# Editing an antibody against a RelE/ParE family toxin

The target is a type II toxin-antitoxin system RelE/ParE family toxin from Flavobacteriales.

Target sequence: MPFKIIWTSKSFEDISNIHYYLSEKFSLETANKIIDEIYKAPKTISFLEQFQVDEYRKDCRRIIIRNYKILYHSIENEIYIVRVFNTFQHPIKSL

Starting antibody Fv, numbered sequentially along each chain: VH: QVQLVQSGAEVKKPGASVKVSCKGSGYSYTIAFLHWVRQAPGQRLEWIGEIFGHDNYIKYNQKFKGRVTLTVDISASTAYMELSSLRSEDTAVYYCARLVQGSDDPIWGQGTLVTVSS VL: DVVMTQSPLSLPVTPGEPASISCRSSQSVLYLNFAEFLNWYLQKPGQSPQLLIYGASNRASGVPDRFSGSGSGTDFTLKISRVEAEDVGVYYCMQGRYSPWTFGQGTKVEIK

The predicted pose of the binder on its target:
């Protein structure tokens, strides 16, 4: 059975900020499309070692989609999405 | 299953502080992501804040700015809410809870009555 | 703060009859384009709140199918198709879209 996906409040803030930026720089349609892809990506987690440990957040694994990194923890059957950010915004923010 | 067990009722005087504990049974990560909510007698539920202890992420309701501190001791499976400079209107039942958007499995503590009276 | 307004505040019911509770938010609780951050809770006398509905319309695990939620944006409804004696208590809507998370005034459901 798939993992239970839990989006933290911080990860929802991250997504909202990304959506705002994409809406301002490109279009609402582009923003909605990209955010839908980000929101759905954790559903592809089917086993713990599927995605690599993050280079900077060694306590997290990461999904890379487009220019975005999705950081998560796994605790038993639960996946906590802790951060989502643009990889061009520097790894130091993820620490 | 997983339970959140809170510390017992407290009676405090105005100006004092109170620290309510919330201990998770089961795995230590049960308390890693918690919300605190209170309910004064005959009043609606009121959100105090949330903490994700693993990332030191904390968000407070601005109503309590400067008076509330949320902490988590993951190794002890215990979360704490400290409210300082107590007033009579802080008399309420205080709940810890794991509330997760998009989840159908919230966990609530039993509540802790804090009475503030002179 | 997002203000949540429930109607009615008191709802006496006869067992077996339907009940309906309205909740209106002062602004949309739709998270982006895909999720309503609106929950319904029941607080039975002397108990902690229990989740009935999340995401405006999704029944929580173990909640009887006589409970249903509907609505979008700013207007939401909880329905009980046939009220039972165990359904008495105070019902709250809650929005989780904006900090601080806020609750409605509550609707006290009681047997008349």
């Amino acid at each position: 059975m798939p993992f239970k996906i839990i989006w933290t409040s911080k990860s929802f803030e991250d997504i909202s900020n990304i959506h705002y930026y994409l809406s301002e720089k490109f279009s609402l349609e582009t923003a909605n499309k990209i955010i839908d892809e980000i929101y759905k990506a954790p559903k592809t987690i089917s086993f713990l070692e599927q995605f690599q440990v993050d280079e900077y957040r060694k306590d997290c694994r990461r999904i890379i989609i487009r220019n975005y990194k999705i950081l998560y923890h796994s605790i038993e059957n639960e996946i906590y999405i802790v951060r989502v950010f643009n990889t061009f915004q520097h790894p130091i923010k993820s620490l | 299953q997983v339970q959140l067990v809170q510390s017992g009722a407290e009676v405090k005087k105005p100006g004092a502080s109170v620290k309510v504990s919330c201990k998770g049974s089961g795995y230590s990560y049960t308390i890693a992501f918690l919300h605190w909510v209170r309910q004064a007698p005959g009043q609606r539920l009121e959100w105090i804040g949330e903490i994700f202890g693993h990332d030191n992420y904390i968000k407070y309701n601005q109503k309590f700015k400067g008076r509330v501190t949320l902490t988590v001791d993951i190794s002890a499976s215990t979360a704490y809410m400290e409210l300082s400079s107590l007033r009579s209107e802080d008399t309420a039942v205080y709940y810890c809870a794991r509330l997760v958007q998009g989840s159908d499995d919230p966990i609530w503590g039993q509540g802790t009555l804090v009475t503030v009276s002179s | 703060d997002v203000v949540m307004t429930q109607s009615p505040l008191s709802l006496p019911v006869t067992p077996g009859e339907p009940a309906s509770i309205s909740c209106r938010s002062s602004q949309s609780v739709l998270y982006l384009n895909f999720a309503e951050f609106l929950n319904w809770y029941l607080q039975k006398p002397g108990q902690s709140p229990q989740l009935l509905i999340y995401g405006a319309s999704n029944r929580a695990s173990g909640v009887p199918d006589r409970f249903s939620g509907s609505g979008s944006g700013t207007d939401f409804t909880l329905k009980i198709s046939r009220v039972e004696a165990e359904d008495v208590g105070v019902y709250y809507c809650m929005q989780g879209r904006y900090s601080p998370w806020t609750f409605g005034q509550g609707t006290k459901v009681e047997i008349k």

All structures and binding changes here are computed predictions, not measurements.

## The target's strands and first helix

Design 1 changes heavy-chain Tyr29 to Arg and light-chain Phe34 to Ile. The tyrosine rests on target Ile75, the phenylalanine on target Ile35 and Tyr39. Claim: the variant is predicted to bind better than the starting design. Agree or disagree?

Result: Agree, and it becomes the incumbent, the base for further edits. Arg29 lies against target Glu76 and forms a salt bridge with Glu78, while Ile34 keeps the Tyr39 contact. A positive charge plausibly suits this acidic patch, though neither edit is tested alone.

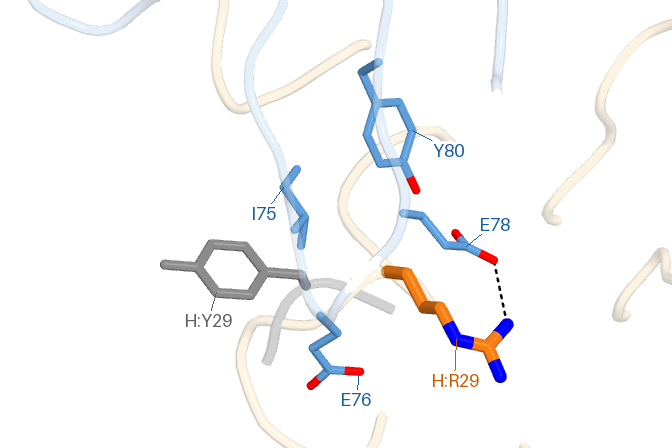
Heavy-chain Tyr29 to Arg near target Ile75, Glu76 and Glu78, with the old side chain gray, the new orange and the target blue. Dashes in these pictures mark polar contacts in a single prediction; the text follows the consensus of the predictions, so the two can differ.

Design 2 changes heavy-chain Tyr57 to Arg and Val100 to Ile. Tyr57 covers target Ser9 and Lys10, and Val100 touches target Ile6. What is the predicted impact on binding?

Result: Strongly negative, so the incumbent stays. The antibody cannot be placed reliably. Repulsion between arginine and target Lys10 is one possible cause.

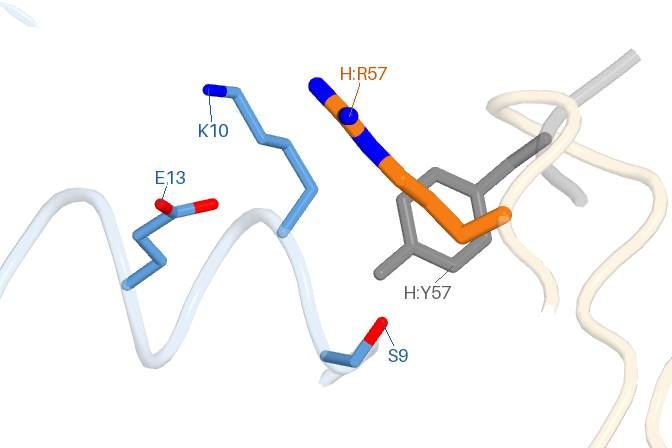
Heavy-chain Tyr57 to Arg near target Ser9, Lys10 and Glu13.

Design 3 changes heavy-chain Glu50 to His and light-chain Ile34 to Asn. Glu50 hydrogen-bonds to target Ser9, and Ile34 meets target Tyr39. Would the prediction prefer this variant?

Result: No, the incumbent is expected to bind far better. The variant's position is too uncertain to read contacts from, but removing either a charged hydrogen-bond acceptor or a hydrophobic contact could be costly.

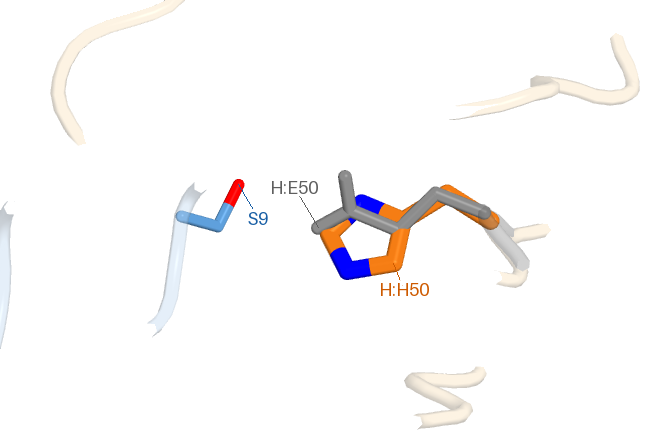
Heavy-chain Glu50 to His near target Ser9.

## The helical face and the opposite rim

Design 4 changes heavy-chain Gly102 to Leu and light-chain Tyr31 to Phe. Gly102 has no stable contact, while Tyr31 leans on target Phe12 and hydrogen-bonds to its backbone. Are the edits tolerated without loss of predicted affinity?

Result: Yes, predicted affinity even improves, and both edits carry forward. Phe31 spreads over target Phe12, Ile15 and Ser16, Leu102 grazes target Tyr39, and light-chain Asn33 gains a bond to target Asn32's backbone. The helix may prefer nonpolar packing to a hydroxyl, although Leu102 could contribute.

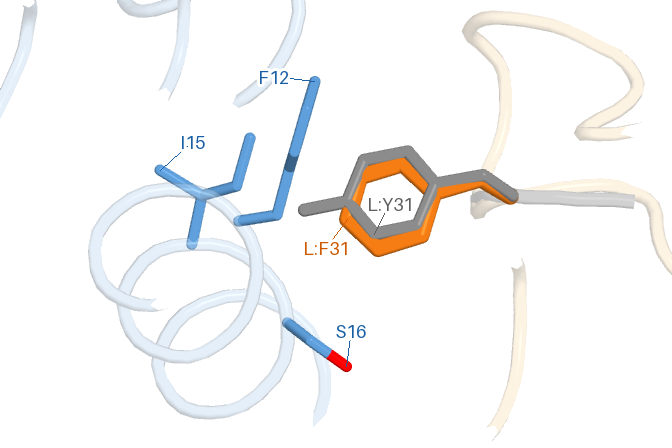
Light-chain Tyr31 to Phe near target Phe12, Ile15 and Ser16.

Design 5 changes heavy-chain Phe52 to Leu and light-chain Leu32 to Tyr. Phe52 spans target Thr8, His73, Ile75, Tyr80 and Val82, and Leu32 meets target Ile15, Ser16 and His19. True or false: the edits cost some predicted binding?

Result: False; modelled binding is about level, and the incumbent stays. Leu52 keeps only target Tyr80, while Tyr32 trades target Ser16 for Ile35. New packing by heavy-chain Ala32 and Phe33 may compensate for the missing ring.

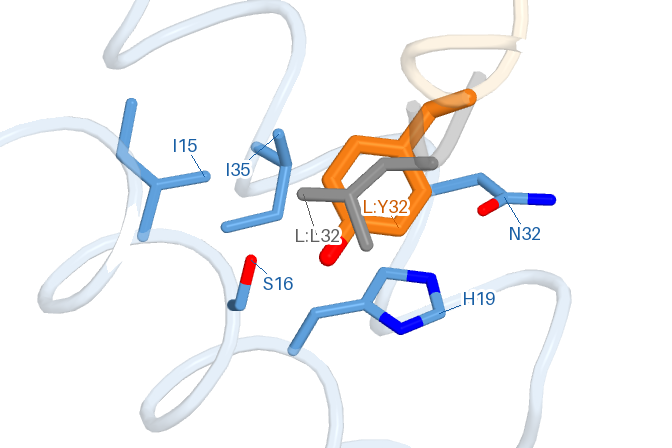
Light-chain Leu32 to Tyr near target Ile15, His19 and Ile35.

Design 6 changes heavy-chain Ser28 to Tyr and light-chain Asn33 to Thr. Ser28's backbone hydrogen-bonds to target Glu76, while Asn33 touches target Asn32 and bonds to its backbone. Is predicted binding diminished?

Result: No, it is about unchanged, leaving the incumbent in place. Both new residues touch the same partners without those hydrogen bonds, which suggests the bonds are dispensable.

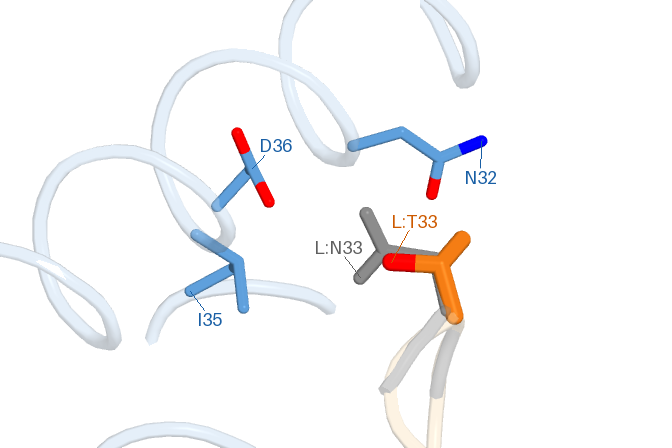
Light-chain Asn33 to Thr near target Asn32, Ile35 and Asp36.

Design 7 changes light-chain Asn33 to Phe and Ile34 to Leu. Asn33 engages target Asn32, and Ile34 now meets target Ile35 and Tyr39. Claim: predicted binding beats the incumbent's. Agree or disagree?

Result: Disagree; it is about equal. Phe33 reaches target Asn32, Ile35 and Asp36, while Leu34 keeps only Tyr39. Contacts lost elsewhere may offset the ring's wider reach.

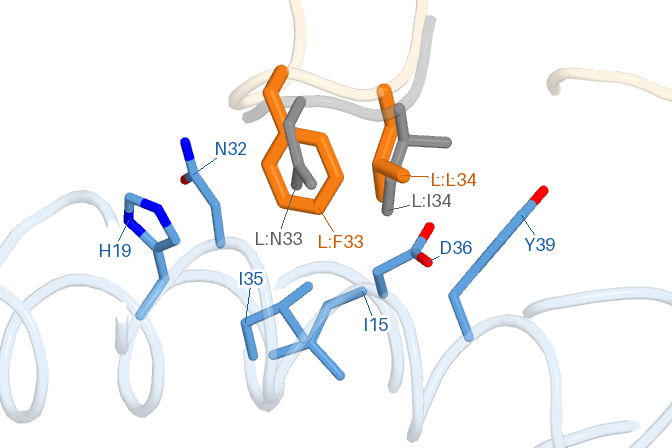
Light-chain Asn33 to Phe and Ile34 to Leu near target Asn32, Ile35 and Tyr39.

Design 8 changes heavy-chain His54 to Phe and light-chain Ile34 to Leu. His54 touches target Ile75, and Ile34 target Ile35 and Tyr39. How is predicted binding affected?

Result: Negligibly, so neither edit is kept. Phe54 covers target Asp59, Cys60, His73 and Val82, and Leu34 retains both partners. Heavy-chain Ser28 and Arg29 lose backbone bonds to target Glu76, perhaps cancelling any gain.

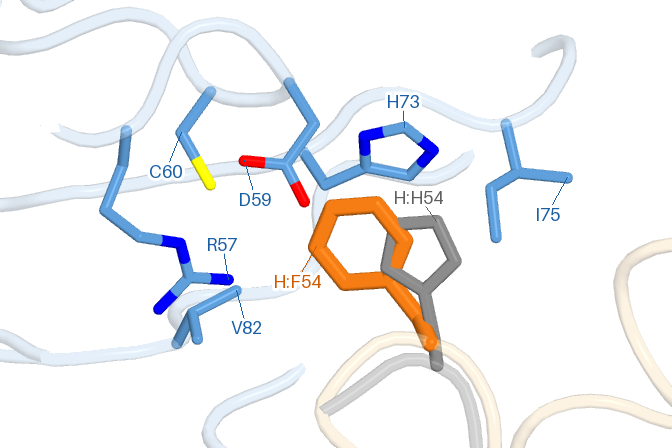
Heavy-chain His54 to Phe near target Asp59, Cys60, His73 and Val82.

Design 9 changes heavy-chain Thr30 to Asn and light-chain Leu32 to Ile. Thr30 has no consistent partner, while Leu32 sits on target Ile15, Ser16 and His19. Would this variant be preferred over the incumbent?

Result: No; neither is predicted to bind better. Ile32 preserves its partners, as a similar hydrophobic residue might. Asn30 gains a hydrogen bond to target Tyr80, while heavy-chain Ser28 loses its bond to target Glu76.

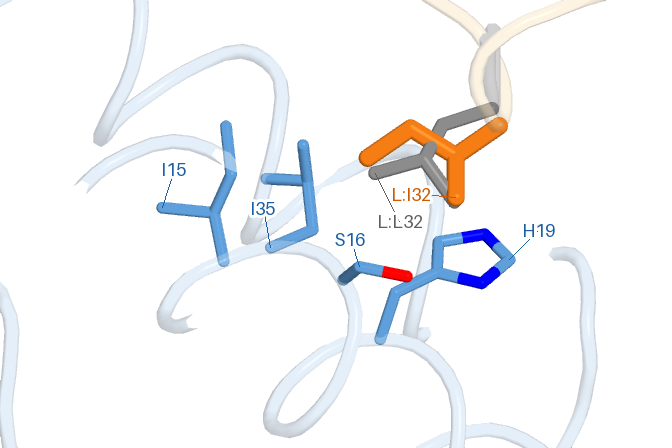
Light-chain Leu32 to Ile near target Ile15, Ser16 and His19.

Design 10 changes light-chain Ile34 to Leu and Glu36 to Asn. Ile34 contacts target Ile35 and Tyr39, and Glu36 makes no lasting contact. Does predicted affinity survive the edits?

Result: Yes, about unchanged, and the incumbent stays. Leu34 covers the same hydrophobic patch and Asn36 remains unengaged, which probably explains the tie.

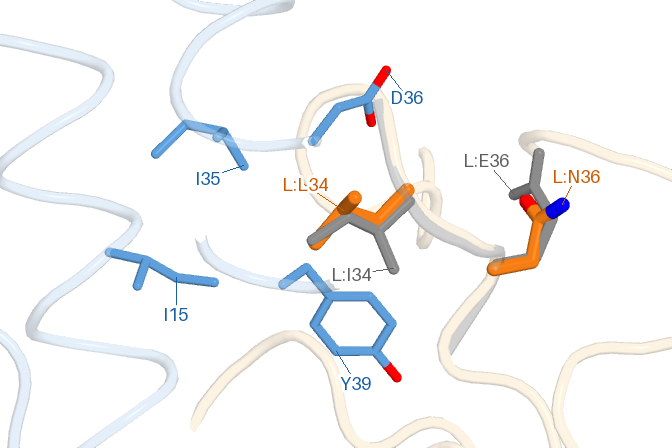
Light-chain Ile34 to Leu and Glu36 to Asn, with target Ile35 and Tyr39.

Design 11 changes heavy-chain Ser28 to Thr and light-chain Phe31 to Tyr. Ser28's backbone bonds to target Glu76, and Phe31 covers target Phe12, Ile15 and Ser16. True or false: some predicted binding is lost?

Result: True, so the incumbent stays. Thr28 adds a bond to target Glu76. Tyr31 bonds to target Phe12's backbone but leaves Ser16, and heavy-chain Asp104 loses its salt bridge to target Lys4. Together with design 4, this suggests the hydroxyl is unfavorable, perhaps because it must shed water, though both comparisons include another edit.

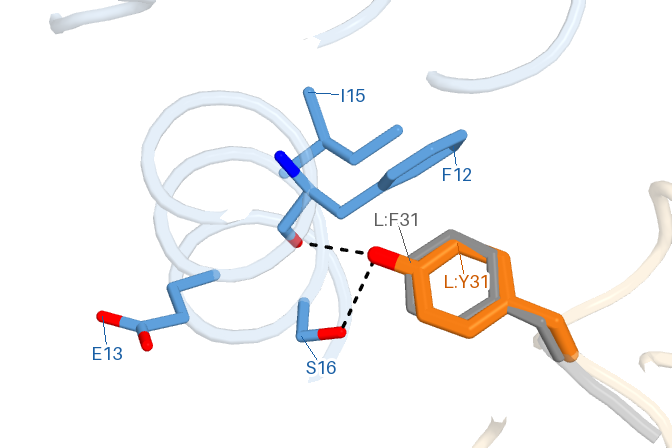
Light-chain Phe31 to Tyr near target Phe12, Ile15 and Ser16.

## Around target Ile6 and Tyr80

Design 12 changes heavy-chain Tyr27 to Lys and Val100 to Leu. The old residues touch target Glu76 and Ile6, respectively. Is modelled binding diminished?

Result: No, it holds about level, and the incumbent remains. Both contacts persist, and heavy-chain Gln101 reaches target Phe12. Lys27 forms no salt bridge, which may be why its charge brings no evident benefit.

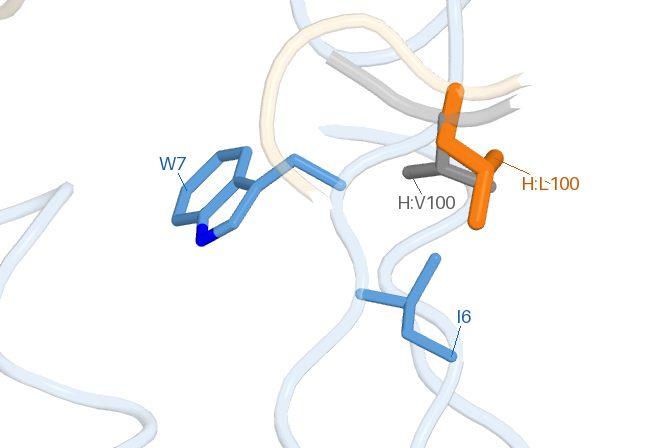
Heavy-chain Val100 to Leu near target Ile6 and Trp7.

Design 13 changes heavy-chain Tyr57 to Gln and Arg98 to Asn. Tyr57 covers target Ser9 and Lys10 and hydrogen-bonds to Glu13. Arg98 pairs with target Glu78 and bonds to Tyr80, but sits near the positive Lys4. Claim: the variant is the better predicted binder. Agree or disagree?

Result: Disagree; it roughly ties the incumbent. Gln57 bonds to target Thr8 and touches Lys10, while Asn98 has no stable partner. Relief of charge repulsion may balance the lost salt bridge.

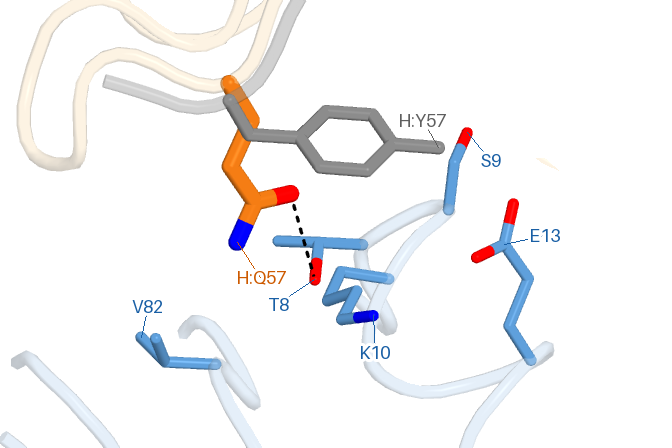
Heavy-chain Tyr57 to Gln near target Thr8, Lys10 and Glu13.

Design 14 changes heavy-chain Phe33 to Ile and Pro106 to Asn. Phe33 only brushes target Thr8, Ser9 and Tyr80, and Pro106 has no lasting contact. Are the edits tolerated without loss of predicted affinity?

Result: Yes, predicted affinity improves, making this the incumbent. Ile33 settles against target Tyr80, Asn106 stays unengaged, and heavy-chain Ser103 and Asp104 lose bonds to target Lys4. The contacts do not fully explain the gain, which could reflect a better fit at 33 or a freer loop without proline.

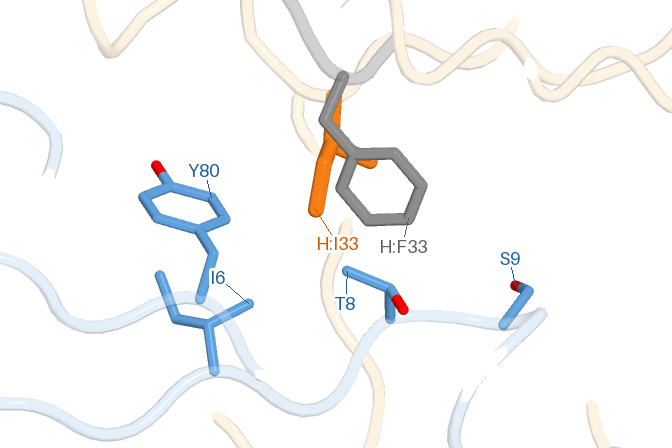
Heavy-chain Phe33 to Ile near target Thr8, Ser9 and Tyr80.

## Around target His73 and Phe12

Design 15 changes heavy-chain Ile33 to Leu and His54 to Phe. Ile33 meets target Tyr80, while His54 now hydrogen-bonds to target Asp59 and His73. What is the expected impact on binding?

Result: Negligible, most likely, and neither edit is kept. Leu33 retains target Tyr80, and Phe54 lies across target Asp59, Cys60, His73 and Val82. Broader packing seems to substitute for the hydrogen bonds.

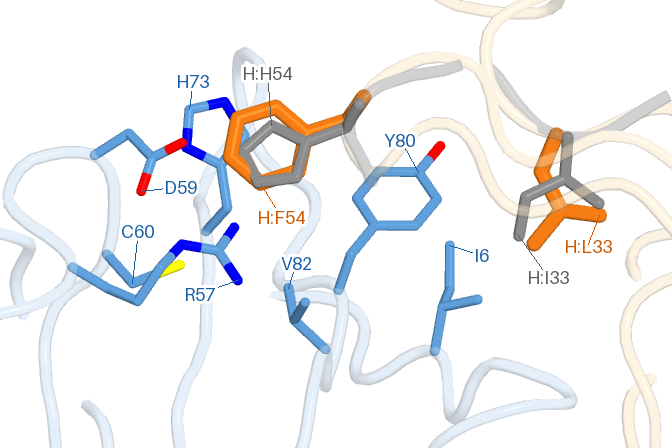
Heavy-chain His54 to Phe and Ile33 to Leu near target Asp59, His73 and Tyr80.

Design 16 changes light-chain Phe31 to Leu and Asn33 to Gln. Phe31 covers target Phe12, Ile15 and Ser16, and Asn33 bonds to target Asn32's backbone. Would this variant be preferred over the incumbent?

Result: No; their predicted binding is similar. Leu31 keeps only target Phe12, and Gln33 hydrogen-bonds to target Asn32. Nonpolar contact from position 31 may be enough without a ring.

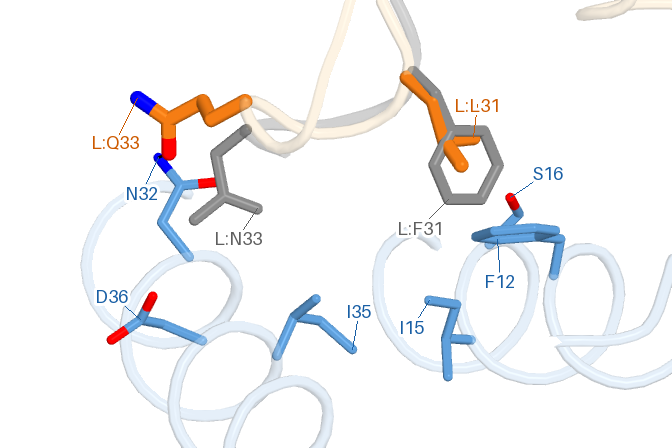
Light-chain Phe31 to Leu and Asn33 to Gln near target Phe12 and Asn32.

Design 17 changes heavy-chain Glu50 to Leu and light-chain Phe37 to Ile. Glu50 bonds to target Ser9, and Phe37 rests against target Phe12. True or false: the edits weaken predicted binding?

Result: True, and both are dropped. Leu50 merely skims target Ser9 and Ile37 loses Phe12, although heavy-chain Gln101 picks up both. The missing hydrogen bond, the missing aromatic contact or both are probably responsible.

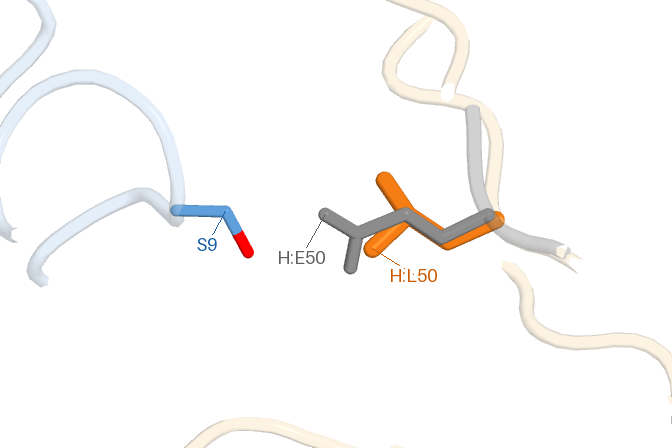
Heavy-chain Glu50 to Leu near target Ser9.

Design 18 changes heavy-chain His54 to Tyr and light-chain Ile34 to Leu. His54 bonds to target Asp59 and His73, and Ile34 touches target Ile35 and Tyr39. Is predicted binding diminished?

Result: No, it is about the same, and the incumbent stays. Tyr54 touches target His73 without the hydrogen bonds, and Leu34 keeps its partners. New contacts elsewhere, with target Phe12 and Asp36, may compensate.

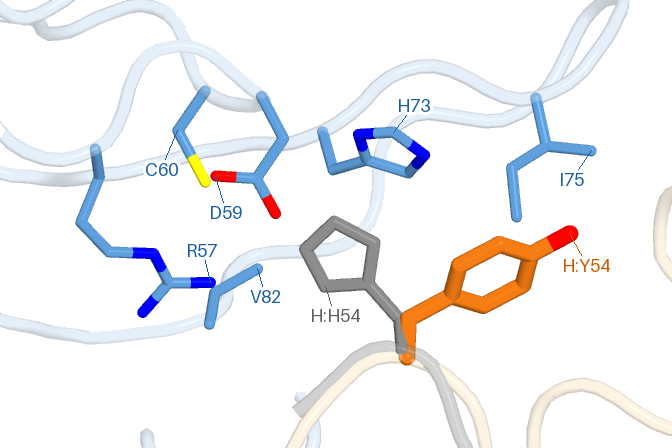
Heavy-chain His54 to Tyr near target Asp59 and His73.

## What the target wants

Design 14 is the best overall and is predicted to bind far better than the start. It carries heavy-chain Tyr29 to Arg, Phe33 to Ile, Gly102 to Leu and Pro106 to Asn, with light-chain Tyr31 to Phe and Phe34 to Ile.

Its sequence: VH: QVQLVQSGAEVKKPGASVKVSCKGSGYSRTIAILHWVRQAPGQRLEWIGEIFGHDNYIKYNQKFKGRVTLTVDISASTAYMELSSLRSEDTAVYYCARLVQLSDDNIWGQGTLVTVSS VL: DVVMTQSPLSLPVTPGEPASISCRSSQSVLFLNIAEFLNWYLQKPGQSPQLLIYGASNRASGVPDRFSGSGSGTDFTLKISRVEAEDVGVYYCMQGRYSPWTFGQGTKVEIK

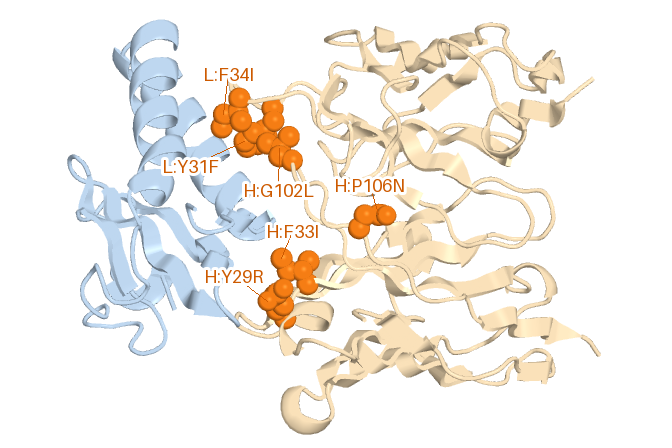
The final complex, with the target pale blue, the binder pale orange and side chains differing from the start as orange spheres.

On the target's helices, the predictions favor nonpolar light-chain residues: Phe or Leu at 31 and Phe37 against target Phe12, and Ile or Leu at 34 against target Tyr39. Light-chain position 32 accepts Leu, Ile or Tyr against target Ile15 and His19.

In the heavy chain, they favor Arg29 beside target Glu76 and Glu78, Ile or Leu at 33 on target Tyr80, Val or Leu at 100 on target Ile6, and Glu50 bonded to target Ser9. Larger rings at heavy-chain 54 or light-chain 33 bring no predicted gain.

The predictions argue against replacing heavy-chain Glu50, combining heavy-chain Arg57 with Ile100, or using light-chain Tyr31, Asn34 or Ile37. Because the edits come in pairs, each single-position preference remains an inference.